Refining a minibinder against a HIT domain protein

The target is a HIT domain-containing protein from a Gammaproteobacteria bacterium. Its binding site consists mostly of loops, and the 78-residue binder lays two helices across them.

Target sequence: MEFQLDSRLKDDTFFIGDLPLSKVLLMNIANFPWIILVPRINDVSEIFDLNIEHQQKYFEECNFLLKGMSELYLSNKMNIATLGNIVPQLHTHIIVRFTHDDAWPSPVWSHSENNQYNPEEAKLQIDKIGKLLDHYV

Starting binder: SEAEDEAEWARLVPLSKAVSKQIYRANQRLKARAESGRRTPELDEADRALLEELYALKAAVHDRLVELDQRKREYERQ

Predicted starting complex, target first:
């Protein structure tokens, strides 16, 4: 069966590209460089629903993105979270944080006046992060 | 100098947050006019032009704040 991305994730993001296991999406919130990793496996809601081999691969992809995004954006910190209270399909947020960003030191979910990307800014981030994905080995 | 960098940081952080807020407000005005069904092309054009300026300013201020942070890390290594 073909992998199905939850429509709410699709509607809230831009597609960046694929890693061996997962889709990589850009959250349409311009205030923070914020990506979402979604393993291309249907009917998975929790990390423990993945078999051991897939759990290891998923962590490798998360760690690659954490380090790659931190270097790409010169972050002060990286945040990682898997929540799923609204969209149960397993997905992991990877968020670049700056001590001067709009929510610091709070989680980004505490910030309510979020801005969407204009098309040119979205394209810039998608291209930048897409090039990072090309370095996955 | 480190003191000059700290003074610049103190000015730019509030500016960065103010720019984010102005972007939010301009987008809210565009959304409200669209939802009302009343077309005001002159006002929409003005807000879209303002947004172009604000996005450019946000990017420039962000880049400078990142640069200042990198210089701060270098001072701390010395």
């Amino acid at each position: 069966m073909e992998f199905q991305l939850d429509s709410r994730l699709k509607d809230d993001t831009f597609f960046i590209g694929d890693l061996p296991l997962s889709k990589v999406l850009l959250m349409n919130i311009a205030n923070f460089p914020w990506i979402i990793l979604v393993p291309r496996i249907n009917d998975v809601s929790e990390i423990f629903d993945l078999n051991i081999e897939h759990q290891q691969k998923y962590f490798e992809e998360c760690n690659f993105l954490l380090k790659g995004m931190s270097e790409l954006y010169l972050s002060n910190k990286m945040n990682i979270a898997t929540l799923g209270n609204i969209v149960p399909q397993l997905h992991t947020h990877i968020i670049v944080r700056f001590t001067h960003d709009d929510a610091w030191p709070s989680p980004v979910w505490s910030h309510s006046e979020n801005n969407q990307y204009n098309p040119e800014e979205a394209k810039l981030q998608i291209d930048k992060i897409g090039k990072l994905l090309d370095h996955y080995v | 100098s480190e003191a000059e960098d700290e003074a610049e940081w103190a000015r730019l952080v509030p500016l960065s947050k103010a720019v984010s807020k102005q972007i939010y407000r301009a987008n809210q005005r565009l959304k409200a006019r669209a939802e009302s069904g009343r077309r005001t092309p002159e006002l929409d054009e003005a807000d879209r032009a303002l947004l172009e300026e604000l996005y450019a300013l946000k990017a420039a201020v962000h880049d400078r704040l990142v640069e200042l942070d990198q210089r701060k890390r270098e001072y701390e290594r010395q």

Binder helix 1 reaches target His100, Asp102, Glu113 and Asn115, while helix 2 runs from target Asn118 past Asp102, His100 and Phe98 to Leu74, Ser75 and Asn76. All structures and outcomes here are computed, and none has been checked by experiment. Each mutant carries swaps in the binder and is compared with the parent, the best design so far.

We begin with Q70E in helix 2, where binder Gln70 rests against target Leu74. Predicted binding gets worse. Glu70 keeps the contact, so the cost may come from placing a charge beside a hydrophobic side chain.

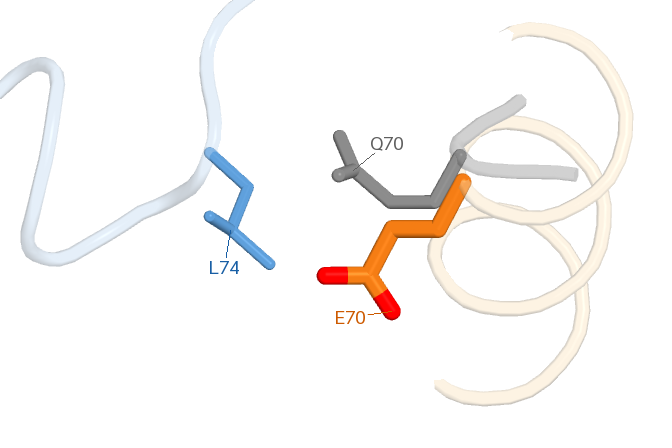
Q70E beside target Leu74, with the old side chain in gray, the new one in orange and target residues in blue. Each close-up shows one of several predicted models, with close polar atoms joined by dashes; the description keeps to bonds found in a majority of the models.

Y55W changes binder Tyr55, which lies against target Asn118 from helix 2. Built from the parent, this mutant is the stronger predicted binder. Trp55 touches target Ala30 and Asn115 as well as Asn118, and its broader ring probably covers more surface, although binder Val66 loses target Phe98. This mutant becomes the parent.

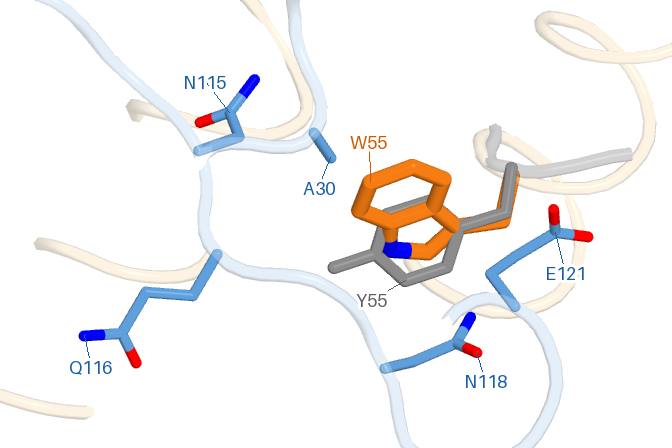
Y55W with target Ala30, Asn115, Gln116, Asn118 and Glu121.

K21Y/Y24H alters helix 1. Binder Lys21 grazes target Glu113, while Tyr24 leans on it and makes a backbone hydrogen bond with target Asn115. Our calculations indicate that the pair strongly disfavors complex formation. Tyr21 now meets Glu113 and His24 keeps both old contacts, so the contacts do not explain the drop.

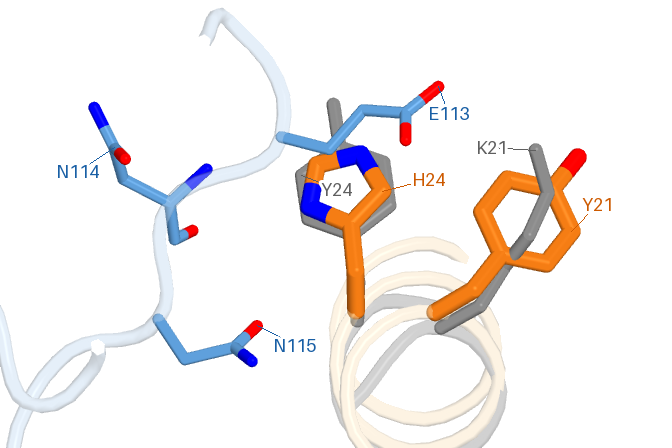
K21Y/Y24H with target Glu113, Asn114 and Asn115.

In L65F/D69E, both on helix 2, binder Leu65 starts against target His100 and Asp69 hydrogen bonds to target Asn76. Predicted binding resembles that of the parent. Phe65 stays on His100, but the longer Glu69 gives up the hydrogen bond. Gains and losses elsewhere may cancel, and the parent is kept.

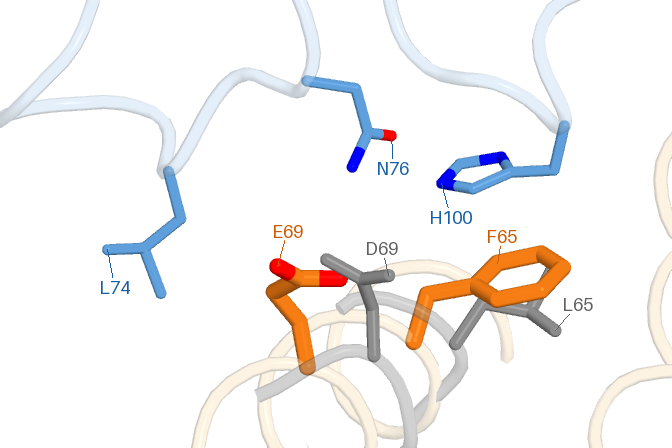
L65F/D69E with target Leu74, Asn76 and His100.

Q70S shortens the binder side chain that meets target Leu74. The modeled complex binds less tightly than the parent's. Ser70 makes no lasting contact and is probably too short to reach.

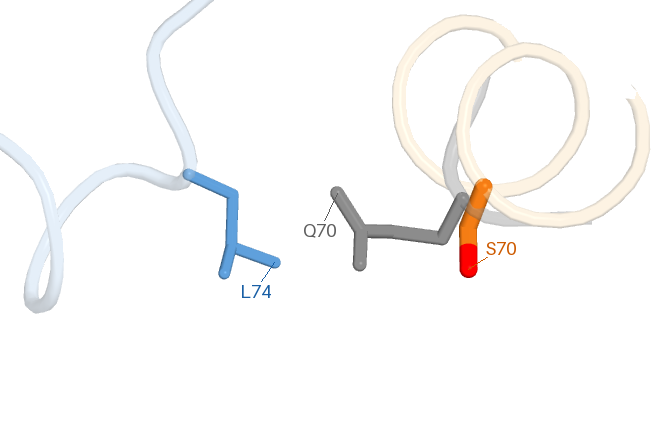
Q70S beside target Leu74.

K17M/V66K swaps binder Lys17, at the fringe of target His100, Asp101 and Asp102, and binder Val66, which sits against target Leu74. The model suggests that this loosens binding greatly. The binder can no longer be placed reliably. A charge at a hydrophobic contact and a lost lysine near two aspartates are both plausible causes.

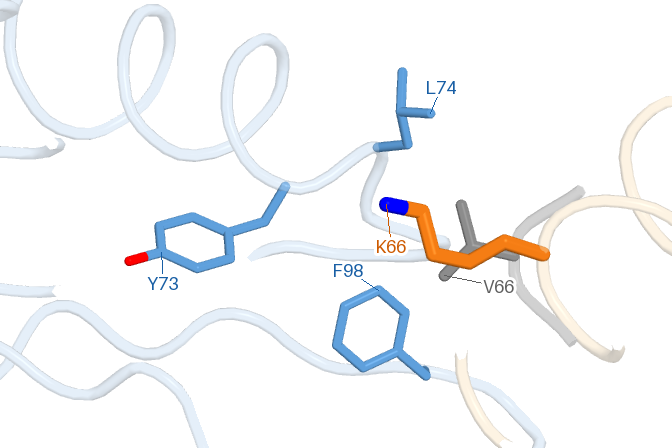
V66K with target Tyr73, Leu74 and Phe98.

L65H/R73E changes binder Leu65, on target His100, and binder Arg73, which hydrogen bonds to the backbone of target Ser75. When it comes to this pair, predicted binding gets much worse. His65 still meets His100, but Glu73 has no stable partner, and binder Asp69 and Gln70 lose their contacts too. Glutamate cannot donate a hydrogen bond as arginine does, which may loosen this end of helix 2, though either swap could contribute.

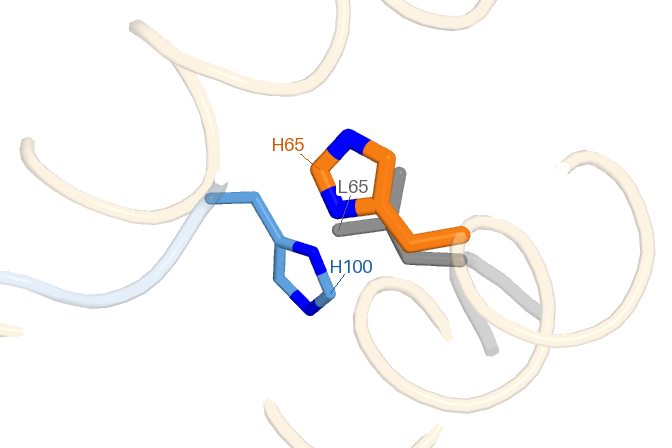
L65H beside target His100.

L65V trims the same binder leucine beside target His100. This mutant is predicted to be the weaker binder. Val65 retains the contact, but binder Trp9 loses His100 and Asp69 loses target Asn76. The shorter, branched side chain may support the surrounding packing less well.

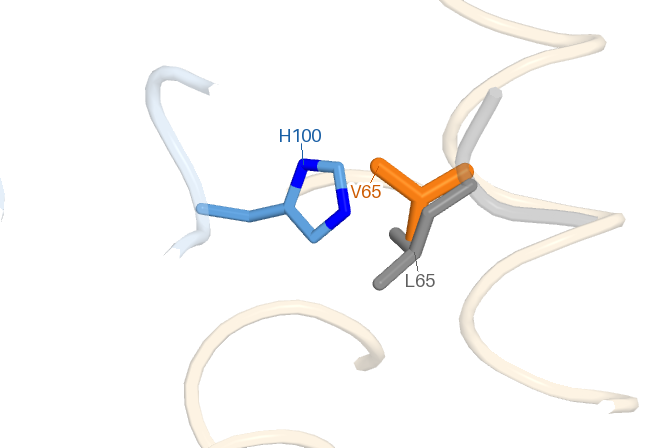
L65V beside target His100.

K58E reverses a charge on helix 2. Binder Lys58 forms a salt bridge with target Asp102 in the starting design but only brushes it in the parent. Our calculations indicate that the swap strongly disfavors the complex. No reliable binding arrangement emerges, and repulsion between Glu58 and Asp102 is the likely reason. Even a light contact can mark a place where charge matters.

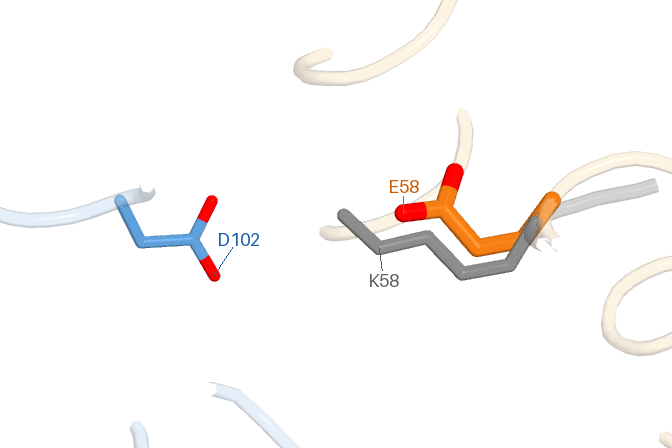
K58E laid onto the parent's pose, beside target Asp102.

I23A/Y24H changes neighbors on helix 1: binder Ile23, against target Asn115, and Tyr24, which contacts target Glu113 and Asn115. Predicted binding trails that of the parent. His24 keeps those contacts and adds a hydrogen bond to the backbone of target Asn114, but Ala23 hardly reaches Asn115. Two smaller side chains may cover this loop less well despite the added bond.

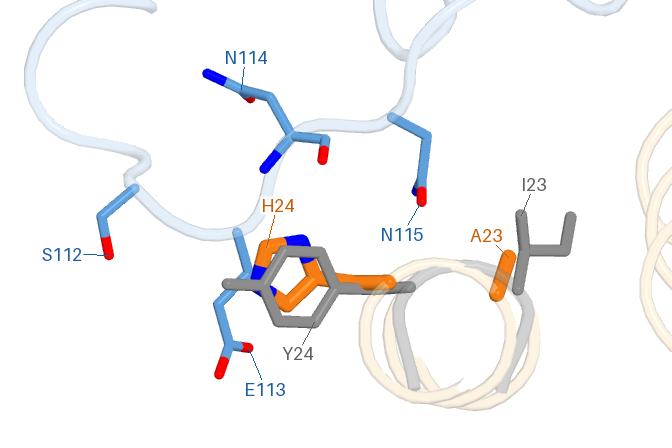
I23A/Y24H with target Ser112, Glu113, Asn114 and Asn115.

Y24T alone replaces the binder ring that lies on target Glu113. The complex is predicted to bind far less tightly than the parent's. Thr24 hydrogen bonds to target Asn115 but leaves Glu113, and binder Ser20 loses its backbone hydrogen bond with Asn115. Tyrosine's large ring probably helps seat helix 1 on this loop.

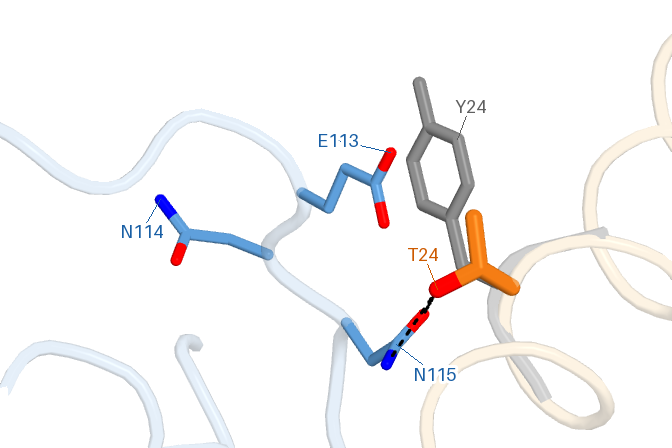
Y24T with target Glu113, Asn114 and Asn115.

W9F/I23K, in helix 1, swaps binder Trp9, on target His100, and Ile23, on target Asn115. The modeled complex suggests that the pair tightens binding. Phe9 and Lys23 preserve those contacts, and Lys23 adds a salt bridge with target Glu121. Binder Trp55 leaves target Ala30 and Asn115 and gains a hydrogen bond to Glu121, while Val66 regains target Phe98. Either swap could be responsible, and both pass into the new parent.

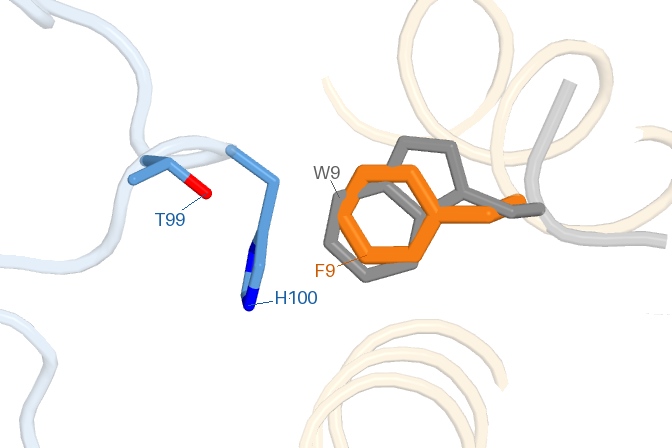
W9F with target Thr99 and His100.

H62Y/L65R changes binder His62 and Leu65, which rest on target Phe98 and His100, respectively. Here predicted binding gets much worse. Tyr62 and Arg65 add hydrogen bonds to the backbone of target Tyr73 and Leu74, but binder Trp55, Val66 and Gln70 each lose an interaction. The larger side chains may crowd the patch and shift the helix.

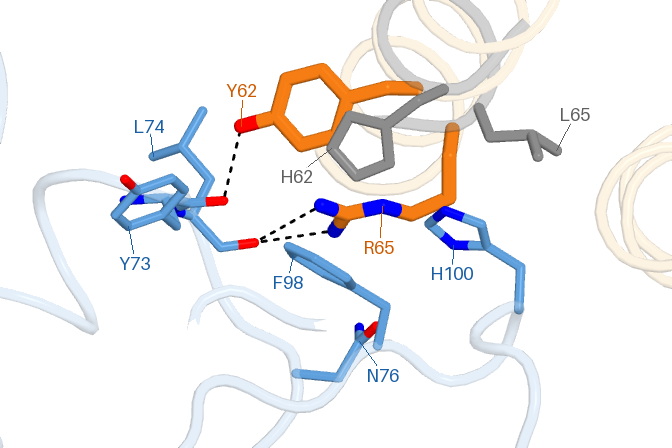
H62Y/L65R with target Tyr73, Leu74, Asn76, Phe98 and His100.

K23N replaces binder Lys23, which touches target Asn115 and pairs with target Glu121. The mutant is predicted to be neither stronger nor weaker than the parent. Asn23 keeps Asn115 without the salt bridge, while binder Trp55 trades its Glu121 hydrogen bond for contact with target Ala30 and Tyr117. The salt bridge thus seems dispensable, though the parent retains Lys23.

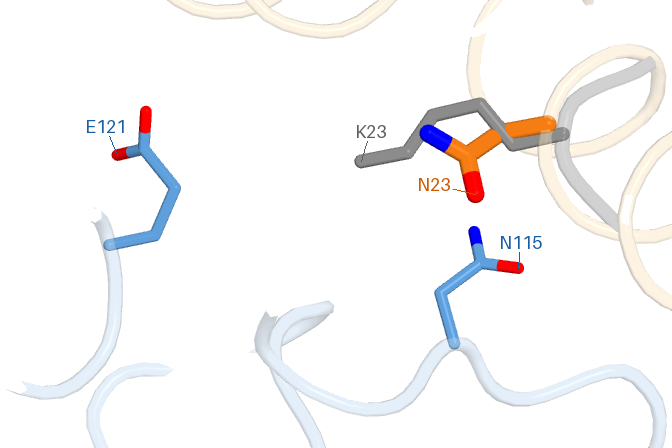
K23N with target Asn115 and Glu121.

L65F/Q70G revisits binder Leu65, on target His100, and Gln70, on target Leu74. Our calculations indicate that it strongly disfavors complex formation. Phe65 holds its contact and Gly70 makes none, while binder Lys58, His62 and Val66 each lose a partner. Phe65 was tolerated in another pair, so suspicion falls on glycine, which lacks a side chain and tends to destabilize helices.

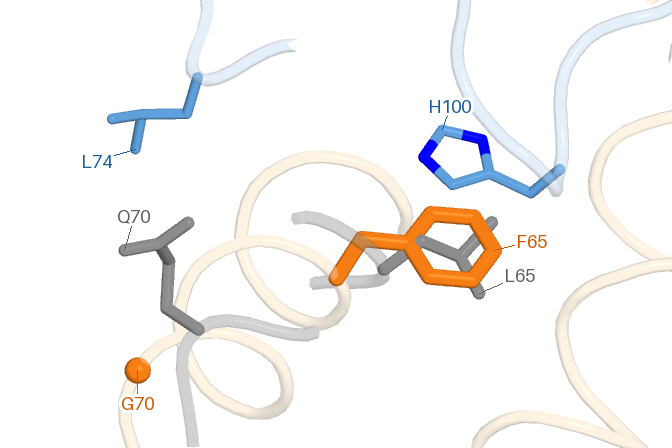
L65F/Q70G with target Leu74 and His100.

R73K exchanges one positive residue for another where binder Arg73 hydrogen bonds to the backbone of target Ser75. Predicted binding resembles the parent's. Lys73 only skims Ser75, suggesting that this hydrogen bond is not essential. Arg73 stays in the parent.

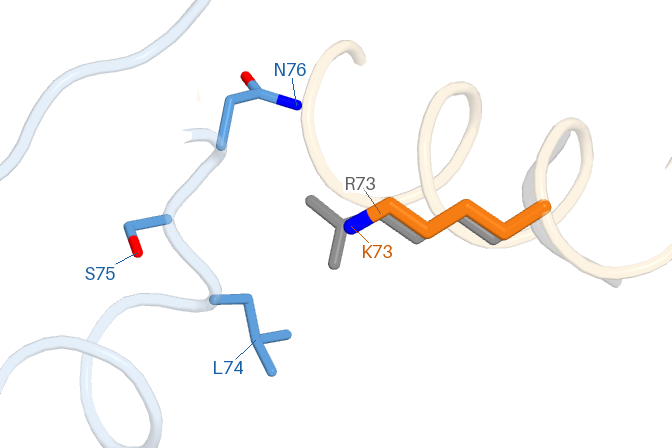
R73K with target Leu74, Ser75 and Asn76.

S20V/Q70L changes binder Ser20, which hydrogen bonds to target Asp102 and Asn115, and Gln70, against target Leu74. The modeled complex binds less tightly than the parent's. Val20 keeps the backbone bond with Asn115 but has no hydroxyl to offer Asp102, and binder Lys58 loses its salt bridge there. Leu70 makes only slight contact with Leu74. Leaving an aspartate without polar partners is probably costly, though the swaps cannot be separated.

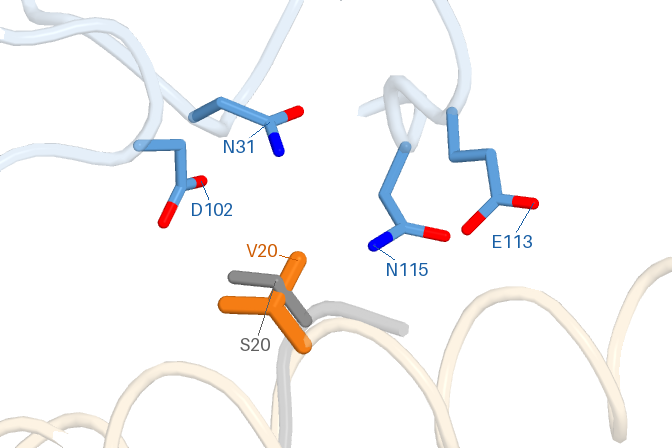
S20V with target Asn31, Asp102, Glu113 and Asn115.

N27L/Q70R swaps binder Asn27, which glances off target Asn115 from helix 1, and Gln70, on target Leu74. The model suggests that binding loosens greatly. Leu27 settles against Asn115, but Arg70 finds no consistent contact and binder Arg73 loses its hydrogen bond to target Ser75. As with glutamate, a charge at position 70 may suit this spot poorly, although Leu27 could share the blame.

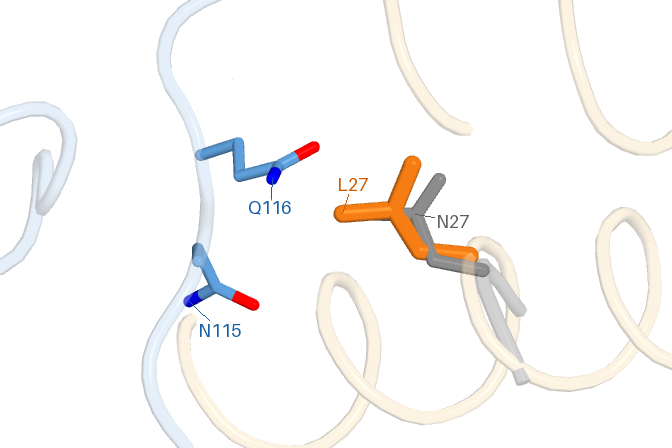
N27L with target Asn115 and Gln116.

The best design overall is W9F/I23K/Y55W. Its interface is modeled with confidence, and it is predicted to bind far better than the starting design.

Final binder: SEAEDEAEFARLVPLSKAVSKQKYRANQRLKARAESGRRTPELDEADRALLEELWALKAAVHDRLVELDQRKREYERQ

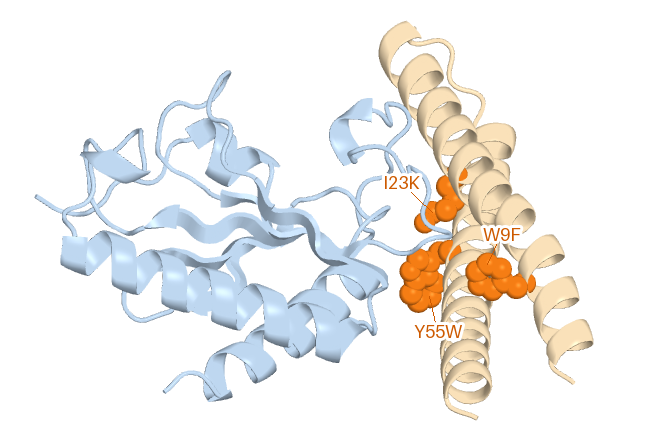
The final complex, with the target in pale blue, the binder in pale orange and the side chains that differ from the start as orange spheres.

Against this target, the predictions favor large aromatic side chains at two binder positions: Tyr24 on the loop holding target Glu113 and Asn115, and Trp55 near target Glu121. Binder position 23 does about equally well with lysine or asparagine against target Asn115. Target Asp102 appears to want a positive charge at binder position 58 and probably a hydroxyl at 20.

Around target His100, Phe98 and Leu74, the favored design packs binder Phe9, Val13, His62, Leu65 and Val66, with the long, neutral Gln70 alongside. Binder Asp69 and Arg73 add hydrogen bonds at the edge, though lysine also serves at 73. The predictions argue against a negative charge at binder position 58, smaller side chains at 24, 65 or 70, and probably new charges on the patch around target Leu74. Extra hydrogen bonds do not seem to repay the loss of existing packing.